# Sequence changes in an antibody Fv and their modelled effect on binding to a phage protein

The surface covered here lies on a phage protein built largely of helices. The binder, an antibody Fv, rests on three helical stretches (target residues 11–19, 39–54 and 81–92) and on loops around target residues 64–75 and 122. The surface is mixed: target Ile53, Ile73 and Leu84 offer nonpolar contact, while target Arg15, Asp18, Asp40, Glu49 and Lys71 carry charge.

Structures and outcomes alike are computed: the effect of each sequence change is inferred from how a structure prediction model rates the interface, and nothing is measured. H: and L: mark the binder's heavy and light chains, each numbered sequentially from its first residue. Each mutant is built on the running best and compared with it.

Target sequence: MQLTIKNKDLNTLYRVLDKIKITNMRANRGRAKLLAKVVDKINEYAKDETDLIDMYAAKDKDDKFVIDEHKNIKLADPAKLDELNDLLNELADEEIVIKGGEYSKRFIDFLNFLEECEDEFTSSEIILIDNILEQFEESKKGE

Starting binder: VH: EVQLVQSGAEVKKPGASVKVSCKASGFDFSELFMHWVRQRPGQGLEWIGWILIKVGLEMFDPKFQGKARITVDASISTAYLELSRLRSDDTAVYYCSRFELDYWGQGTLVTVSS VL: AVVMTQTPLSLPVTLGQPASISCKSSQSEIKSSWLNEFNWFQQRPGQSPKRLIYLISDRDSGVPDRFSGSGSGTDFTLKISRVEAEDLGVYYCWQGDIPSNTFGQGTKLEIK

Modelled complex:
């Protein structure tokens, strides 16, 4: 079992997983293992974004970002601002894959719980949950 | 329950250093990041910085560069804010908060006076 | 983000009446996104701040539906449809950005 998620949606997935309370031990273990993998992907995304900005940022003699009068990070080459922002947008829209691996059965246990979950979710969370459940349904067709 | 419990109030002299602790429970500390925020008497909230705990990556507001340091001890689920070269206008309540600022510690009053 | 301008800084209200708080951010040149969210916080007297609304308009768990957030780009609004005594305190907008996350100056909601 695997899920494809955009980097920009990882925080919403974290909120969903963090707020759901599950008494079923197998489903809750699936939730917990999925949550751990989501946090790893958030850390990777944060680092990748910071590394991109670092490649374009002007540095002072102490190797710190130079900050302009508007509290923006100053670019070493101001003409490259649009290039940087295009790369940041590509990174945000990048699809990452979260694989269950040895926990694939526990992921399935959680996703079965999620199909029947009656908790209240925000609009952004519902959209993400719908996407995840569509992926789960497609994976069942391949069985 | 998610909880962030901070160390007790501190009284310091100008020029000293202080280290405030923030102990986390109810979530996996080693896989998240933490913010530090201060509030001077009668003033608004000022963001200090964050640490991305797993990789040790720090980011600070420019006014705290070189003055603040954020460290962690994952074995006891605790984050620390260290401030050096304290001045009287560093007198404030210092808060820790996790991730998207969804949960906050109770605050630690640091008083800097001669 | 850079500068958050919150208006008004003091908002006297009559209980049961609506309240509206505005926040304007200066435009960030670098479009950072992993913490680039816009949130509202409430701080009651003597208490830690509490997140009220995240992602511009999504209420946190337990937040009454008389609170609503809206906005886009650089202009954001928090509305309270009918102010209750428990709503008194200071409200902050906040925007995540790099290198600095930024709070607005705060709006003190108090009885006329």

## 1. L:p.Ser28Gln + L:p.Leu55Tyr

What happens to binding with L:p.Ser28Gln + L:p.Leu55Tyr is that it is predicted to go down, so the starting design remains the running best. L:Ser28, in CDR-L1, has only a faint contact with target Asn72, and Gln28 has no steady one. In CDR-L2, L:Leu55 packs against target Arg15, whereas Tyr55 scarcely meets it. The bulkier aromatic ring may fit less well beside Arg15, though the two mutations cannot be separated.

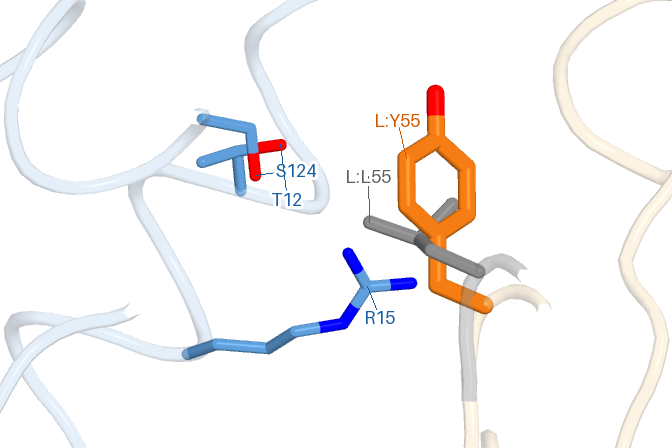
L:p.Leu55Tyr near target Thr12, Arg15 and Ser124, with the old side chain in gray, the new one in orange and the target's residues in blue. Dashes in these pictures mark polar contacts in a single prediction; the description keeps to bonds found in a majority of the models.

## 2. H:p.Lys54Ala + L:p.Glu29Leu

Annotation for the binder: H:p.Lys54Ala + L:p.Glu29Leu is predicted to make it bind the target worse, and the running best stands. H:Lys54, in CDR-H2, forms a salt bridge with target Asp40; Ala54 only packs on target Asn43. In CDR-L1, L:Leu29 keeps the packing on target Asn72 and Leu81 and the backbone hydrogen bond to Asn85, and it removes a negative charge near target Asp68. The lost Lys54 salt bridge is the likelier cost, since alanine carries no charge.

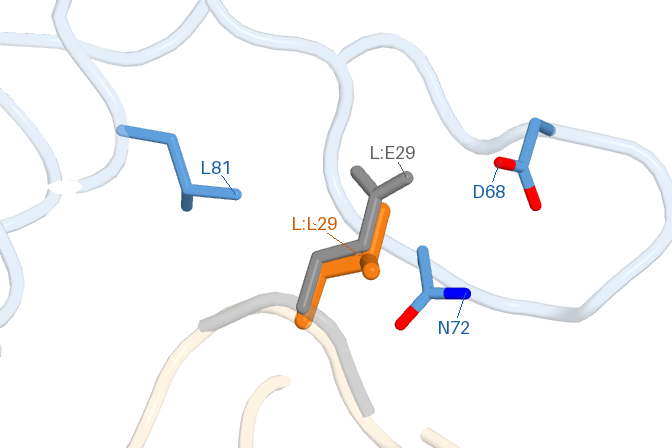
L:p.Glu29Leu near target Asp68, Asn72 and Leu81.

## 3. L:p.Ser32Ala + L:p.Glu37Met

Applied to the running best, L:p.Ser32Ala + L:p.Glu37Met is predicted to disfavor binding, and the mutant is set aside. Both positions are in CDR-L1. L:Ser32 hydrogen-bonds to target Glu49, while Ala32 merely packs on it. L:Glu37 forms a salt bridge with target Arg15, where Met37 makes only slight contact. Both replacements lack the polar groups that met charged target residues, which probably explains the drop, in unknown shares.

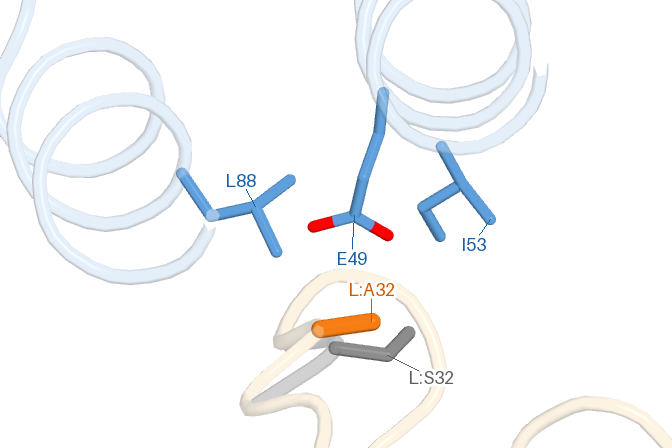
L:p.Ser32Ala near target Glu49, Ile53 and Leu88.

## 4. H:p.Leu57Ile + L:p.Leu55Arg

What happens to binding with H:p.Leu57Ile + L:p.Leu55Arg is that it is expected to go down, leaving the running best unchanged. H:Ile57, in CDR-H2, packs on target Thr50 just as Leu57 does. L:Arg55, in CDR-L2, still packs on target Arg15 but sets a second positive charge beside it. That repulsion is a plausible cause. The hydrogen bond from the L:Trp34 side chain to target Glu49 is also lost.

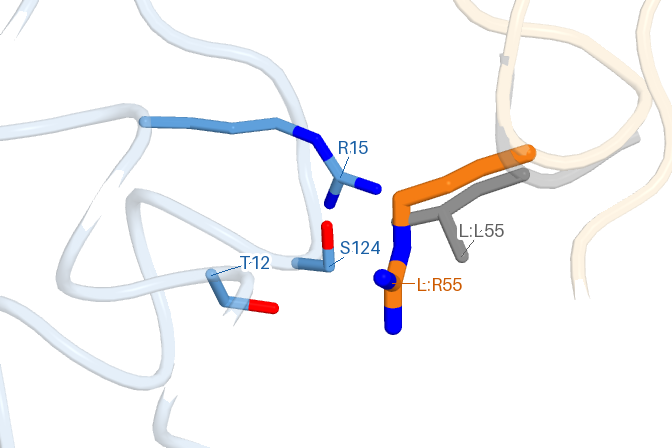
L:p.Leu55Arg near target Thr12, Arg15 and Ser124.

## 5. L:p.Ser33Pro + L:p.Trp34Phe

Annotation for the binder: L:p.Ser33Pro + L:p.Trp34Phe is predicted to make it bind the target better, and this mutant becomes the running best. In CDR-L1, L:Ser33 hydrogen-bonds to target Tyr45 through its side chain and to Glu49 through its backbone; Pro33 instead packs on target Leu88 and Ala92. L:Phe34 packs on target Ile42, Tyr45 and Ala46, and its backbone bonds to Glu49, but Trp34's backbone bond to target Asn11 is gone. Nonpolar Pro33 meeting nonpolar neighbors may outweigh the lost hydrogen bonds.

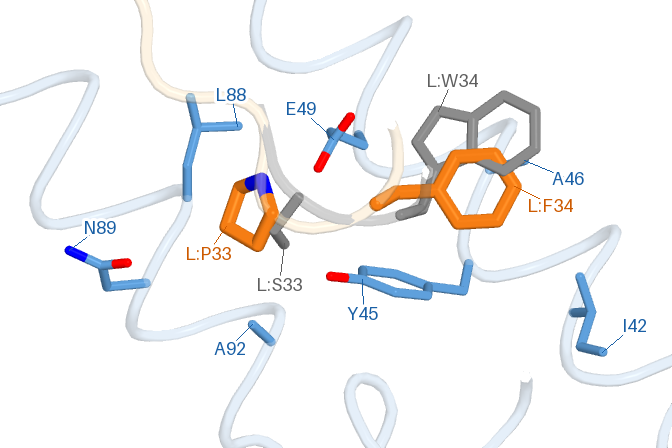
L:p.Ser33Pro and L:p.Trp34Phe near target Ile42, Tyr45, Ala46, Glu49, Leu88, Asn89 and Ala92.

## 6. H:p.Leu57Arg + L:p.Glu29Gln

Applied to the running best, H:p.Leu57Arg + L:p.Glu29Gln is predicted to be binding-neutral, and it is not carried forward. H:Arg57 keeps the packing on target Thr50 and adds a hydrogen bond to it, another to the backbone of target Lys47, and a salt bridge with target Asp51. It also brings its positive charge close to that of Lys47, which may offset part of the gain. L:Gln29 keeps Glu29's packing on target Leu81 and backbone bond to Asn85, and adds packing on Asn72.

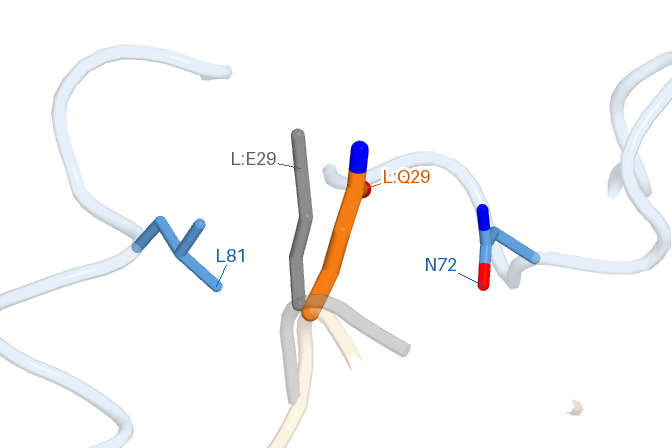
L:p.Glu29Gln near target Asn72 and Leu81.

## 7. L:p.Ile30Leu + L:p.Asp58Gly

What happens to binding with L:p.Ile30Leu + L:p.Asp58Gly is that it is predicted to go down by a large margin, so the running best is kept. In CDR-L1, L:Leu30 still packs on target Ile53, Ile73 and Leu84 but no longer on Leu75. In CDR-L2, L:Gly58 has no side chain to pack on target Thr122, as Asp58 does. L:Pro33 also loses its packing on target Leu88. These modest changes do not fully account for so large a fall.

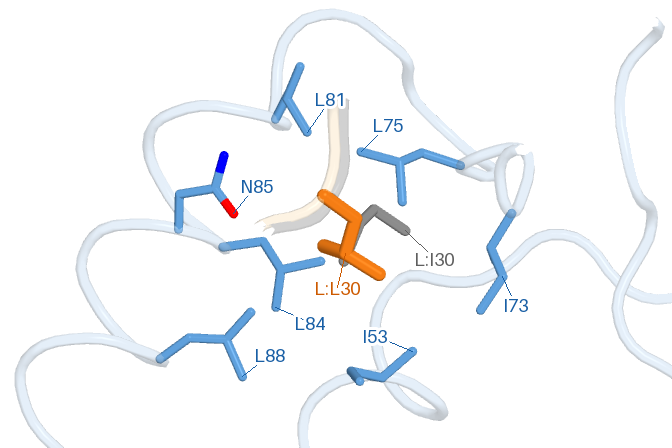
L:p.Ile30Leu near target Ile53, Ile73, Leu75, Leu81, Leu84, Asn85 and Leu88.

## 8. H:p.Glu31Trp + H:p.Arg98Tyr

Annotation for the binder: H:p.Glu31Trp + H:p.Arg98Tyr is predicted to make it bind the target better, and it becomes the running best. H:Trp31, in CDR-H1, keeps the packing on target Val39 and adds a backbone hydrogen bond to Asn43. In CDR-H3, H:Arg98 gives up a hydrogen bond to target Tyr14 and a salt bridge with Asp18; Tyr98 only brushes Tyr14. H:Tyr103 now hydrogen-bonds to target Asp18, which may partly compensate for the lost charge pair. The contacts do not show which mutation matters more.

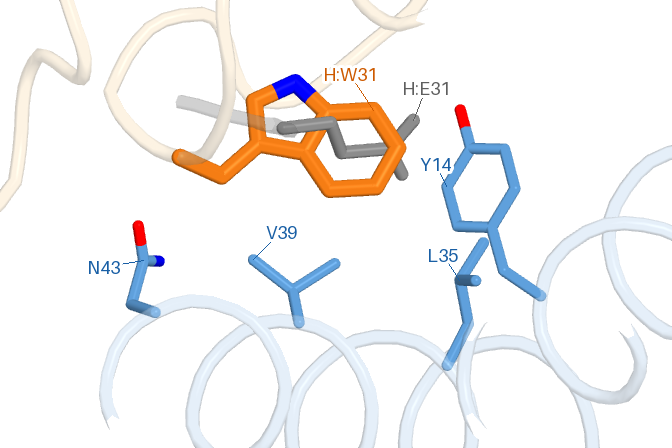
H:p.Glu31Trp near target Tyr14, Leu35, Val39 and Asn43.

## 9. H:p.Trp31Leu + L:p.Ile30Ala

Applied to the running best, H:p.Trp31Leu + L:p.Ile30Ala is predicted to disfavor binding strongly, and the running best stays. Neither new residue is placed reliably enough for its contacts to be read. What is at stake is clear from the old ones: H:Trp31 packs on target Val39 and bonds to Asn43 through its backbone, and L:Ile30 packs on target Ile53, Ile73, Leu75 and Leu84. Alanine is probably too small to fill that nonpolar site, but H:Leu31 may contribute as well.

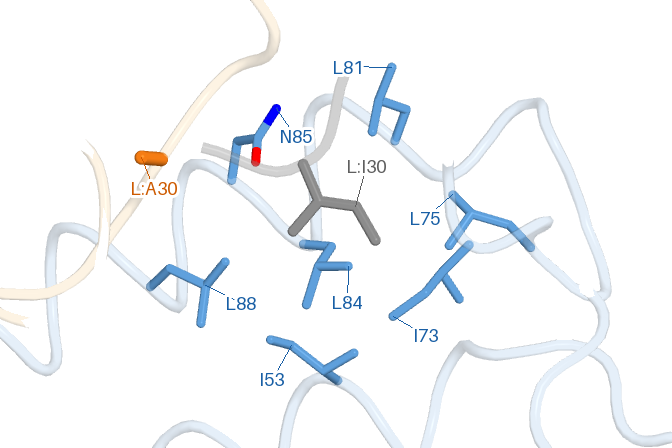
L:p.Ile30Ala laid onto the earlier design's pose, near target Ile53, Ile73, Leu75, Leu81, Leu84, Asn85 and Leu88.

## 10. H:p.Leu52Val + L:p.Asp58Ser

What happens to binding with H:p.Leu52Val + L:p.Asp58Ser is that it is predicted to go down, and the mutant is dropped. In CDR-H2, H:Leu52 lightly touches target Asn43 and Ala46, while Val52 reaches only Asn43. In CDR-L2, L:Ser58 keeps just a trace of Asp58's packing on target Thr122. Both new side chains are smaller, which may explain the thinner contact. The H:Tyr103 hydrogen bond to target Asp18 also disappears.

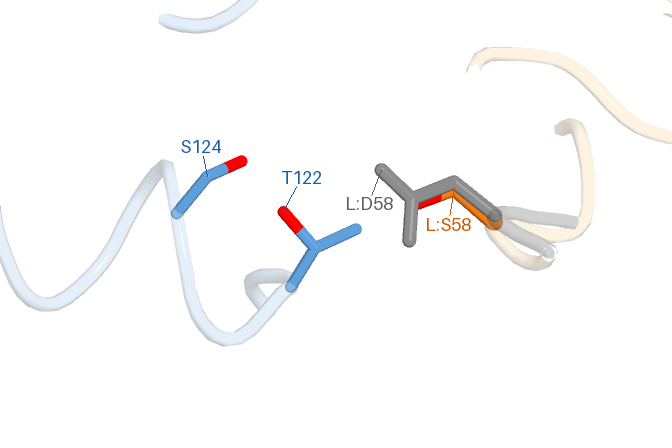
L:p.Asp58Ser near target Thr122 and Ser124.

## 11. H:p.Trp31Tyr + L:p.Ile98Lys

Annotation for the binder: H:p.Trp31Tyr + L:p.Ile98Lys is predicted to make it bind the target much worse, so the running best holds. H:Tyr31 retains both of Trp31's contacts, the packing on target Val39 and the backbone bond to Asn43. In CDR-L3, L:Ile98 packs on target Ile53 and Ile73; Lys98 keeps only Ile53 and gains a salt bridge with target Glu49. Placing a charge at a largely nonpolar site is the likelier fault, even with that new salt bridge.

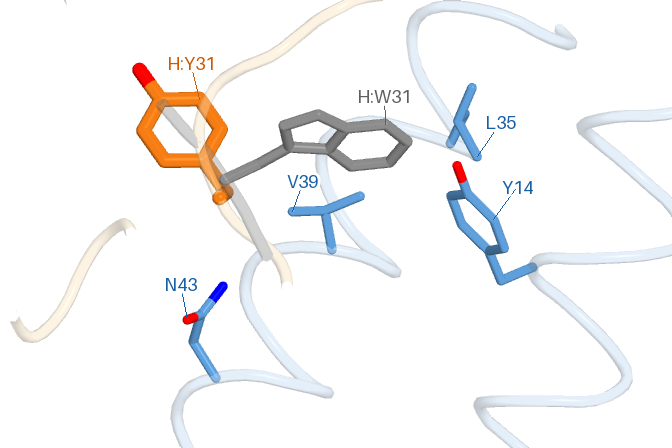
H:p.Trp31Tyr near target Tyr14, Leu35, Val39 and Asn43.

## 12. H:p.Trp31Glu + L:p.Leu35Phe

Applied to the running best, H:p.Trp31Glu + L:p.Leu35Phe is predicted to favor binding, and this mutant becomes the running best. H:Glu31, the starting residue restored, packs on target Val39 and hydrogen-bonds to Asn43 through its side chain, despite sitting near the like charge of Asp40. In CDR-L1, L:Leu35 grazes target Glu49; the larger Phe35 lightly touches Ala46, Glu49 and Thr50, which may help. H:Phe33 now packs on target Ala46, while L:Glu37 loses its salt bridge with Arg15. The gain belongs to the pair.

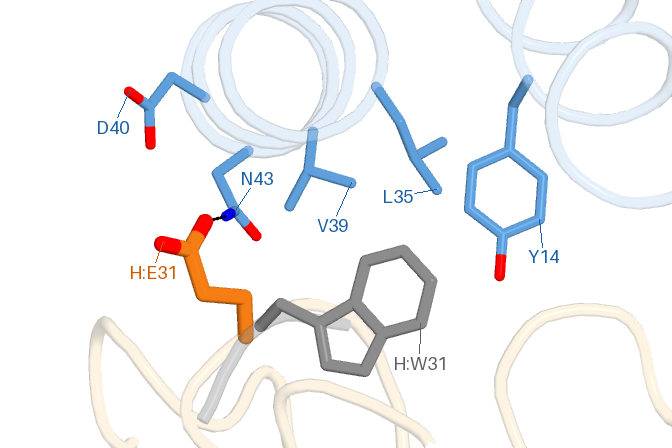
H:p.Trp31Glu near target Tyr14, Leu35, Val39, Asp40 and Asn43.

## 13. H:p.Lys54Ala + L:p.Pro99Ala

What happens to binding with H:p.Lys54Ala + L:p.Pro99Ala is that it is predicted to go down, and the running best is retained. H:Ala54 still packs on target Asn43 but cannot form Lys54's salt bridge with Asp40. In CDR-L3, L:Pro99 packs on target Ile67 and Ile73, and Ala99 only on Ile73. Lost charge pairing and a smaller nonpolar side chain both plausibly contribute. Packing by H:Leu32, H:Leu57 and H:Pro62 on the target also shrinks.

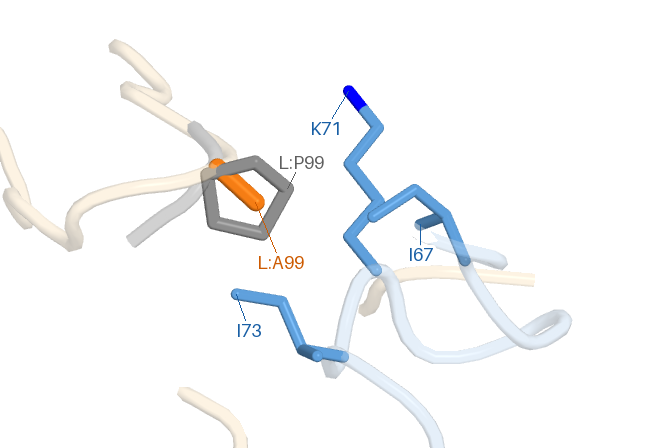
L:p.Pro99Ala near target Ile67, Lys71 and Ile73.

## 14. H:p.Leu57Lys + L:p.Ser28Ile

Annotation for the binder: H:p.Leu57Lys + L:p.Ser28Ile is predicted to make it bind the target worse, and it is not kept. H:Lys57 packs on target Thr50 as Leu57 does, but its charge finds no partner. L:Ile28 loses Ser28's faint contact with target Asn72. Elsewhere, the H:Asp61 salt bridge with target Lys71 is lost and the L:Glu37 salt bridge with Arg15 returns. An unpaired charge at H:57 may be part of the cost.

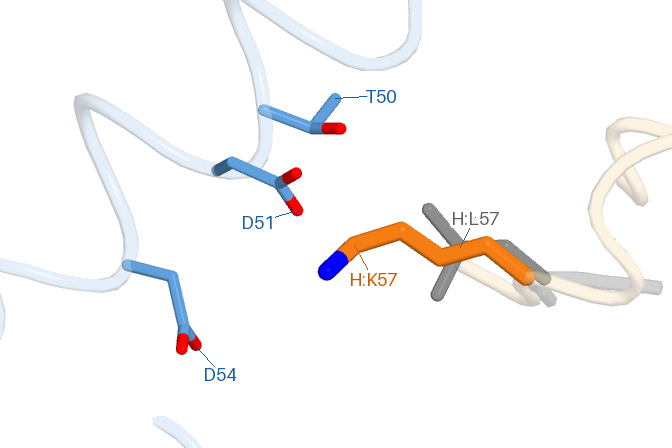
H:p.Leu57Lys near target Thr50, Asp51 and Asp54.

## 15. L:p.Tyr54Leu + L:p.Ser61Ala

Applied to the running best, L:p.Tyr54Leu + L:p.Ser61Ala is predicted to be binding-neutral, and the running best is unchanged. L:Leu54, in the framework, keeps Tyr54's packing on target Arg15 but loses its hydrogen bond to Glu125. In CDR-L2, L:Ala61 gives up a faint contact with target Lys19. H:Val55 and H:Leu57 gain packing on target Asn43 and Lys47, respectively, which may balance these losses.

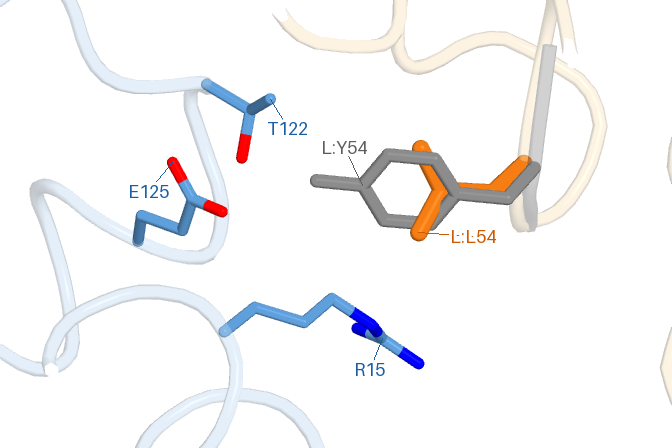
L:p.Tyr54Leu near target Arg15, Thr122 and Glu125.

## The final design

The overall best is the mutant from section 12, predicted to bind far better than the start. It differs from the start by L:p.Ser33Pro + L:p.Trp34Phe + L:p.Leu35Phe + H:p.Arg98Tyr.

Final binder: VH: EVQLVQSGAEVKKPGASVKVSCKASGFDFSELFMHWVRQRPGQGLEWIGWILIKVGLEMFDPKFQGKARITVDASISTAYLELSRLRSDDTAVYYCSYFELDYWGQGTLVTVSS VL: AVVMTQTPLSLPVTLGQPASISCKSSQSEIKSPFFNEFNWFQQRPGQSPKRLIYLISDRDSGVPDRFSGSGSGTDFTLKISRVEAEDLGVYYCWQGDIPSNTFGQGTKLEIK

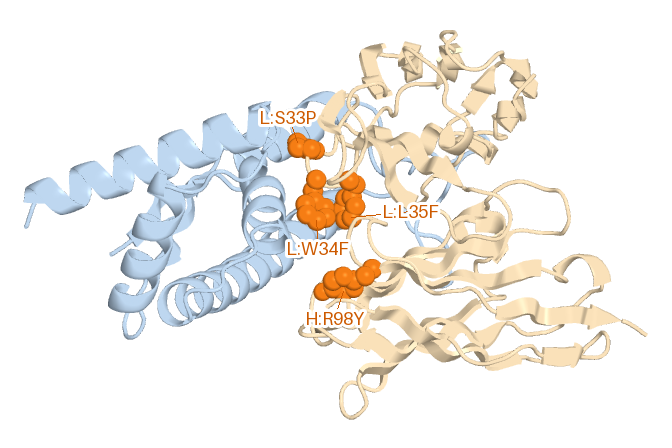
The whole final complex, with the target in pale blue, the binder in pale orange and the side chains that differ from the start as orange spheres.

## What this target wants from a binder

The predictions favor a nonpolar light-chain center. L:Ile30, L:Ile98 and L:Pro99 meet target Ile53, Ile67, Ile73 and Leu84, and every mutant altering one of them is predicted to be worse, though always alongside a second mutation. Shrinking these side chains, or placing a charge at L:98, is best avoided. Pro33, Phe34 and Phe35 in the light chain came with predicted gains, but their separate shares are unknown.

On the heavy chain, the predictions favor a positive side chain at H:54 to pair with target Asp40; both alanine mutants fare worse, each with a partner mutation. H:57 packs on target Thr50: Arg is tolerated in its pair, while Ile and Lys appear in worse ones. H:31 stays open, since Trp and Glu each arrive with a gain, and the losses with Leu and Tyr are shared with light-chain mutations. Tyr98 is kept, though its benefit was never isolated.

Near target Arg15, L:Leu55 is best left alone, as both Tyr and Arg appear in worse pairs. L:Ser32 can hydrogen-bond to target Glu49, and L:Asp58 packs on Thr122; replacing either coincides with a predicted loss. The L:Glu37 salt bridge seems dispensable, because the final design does without it.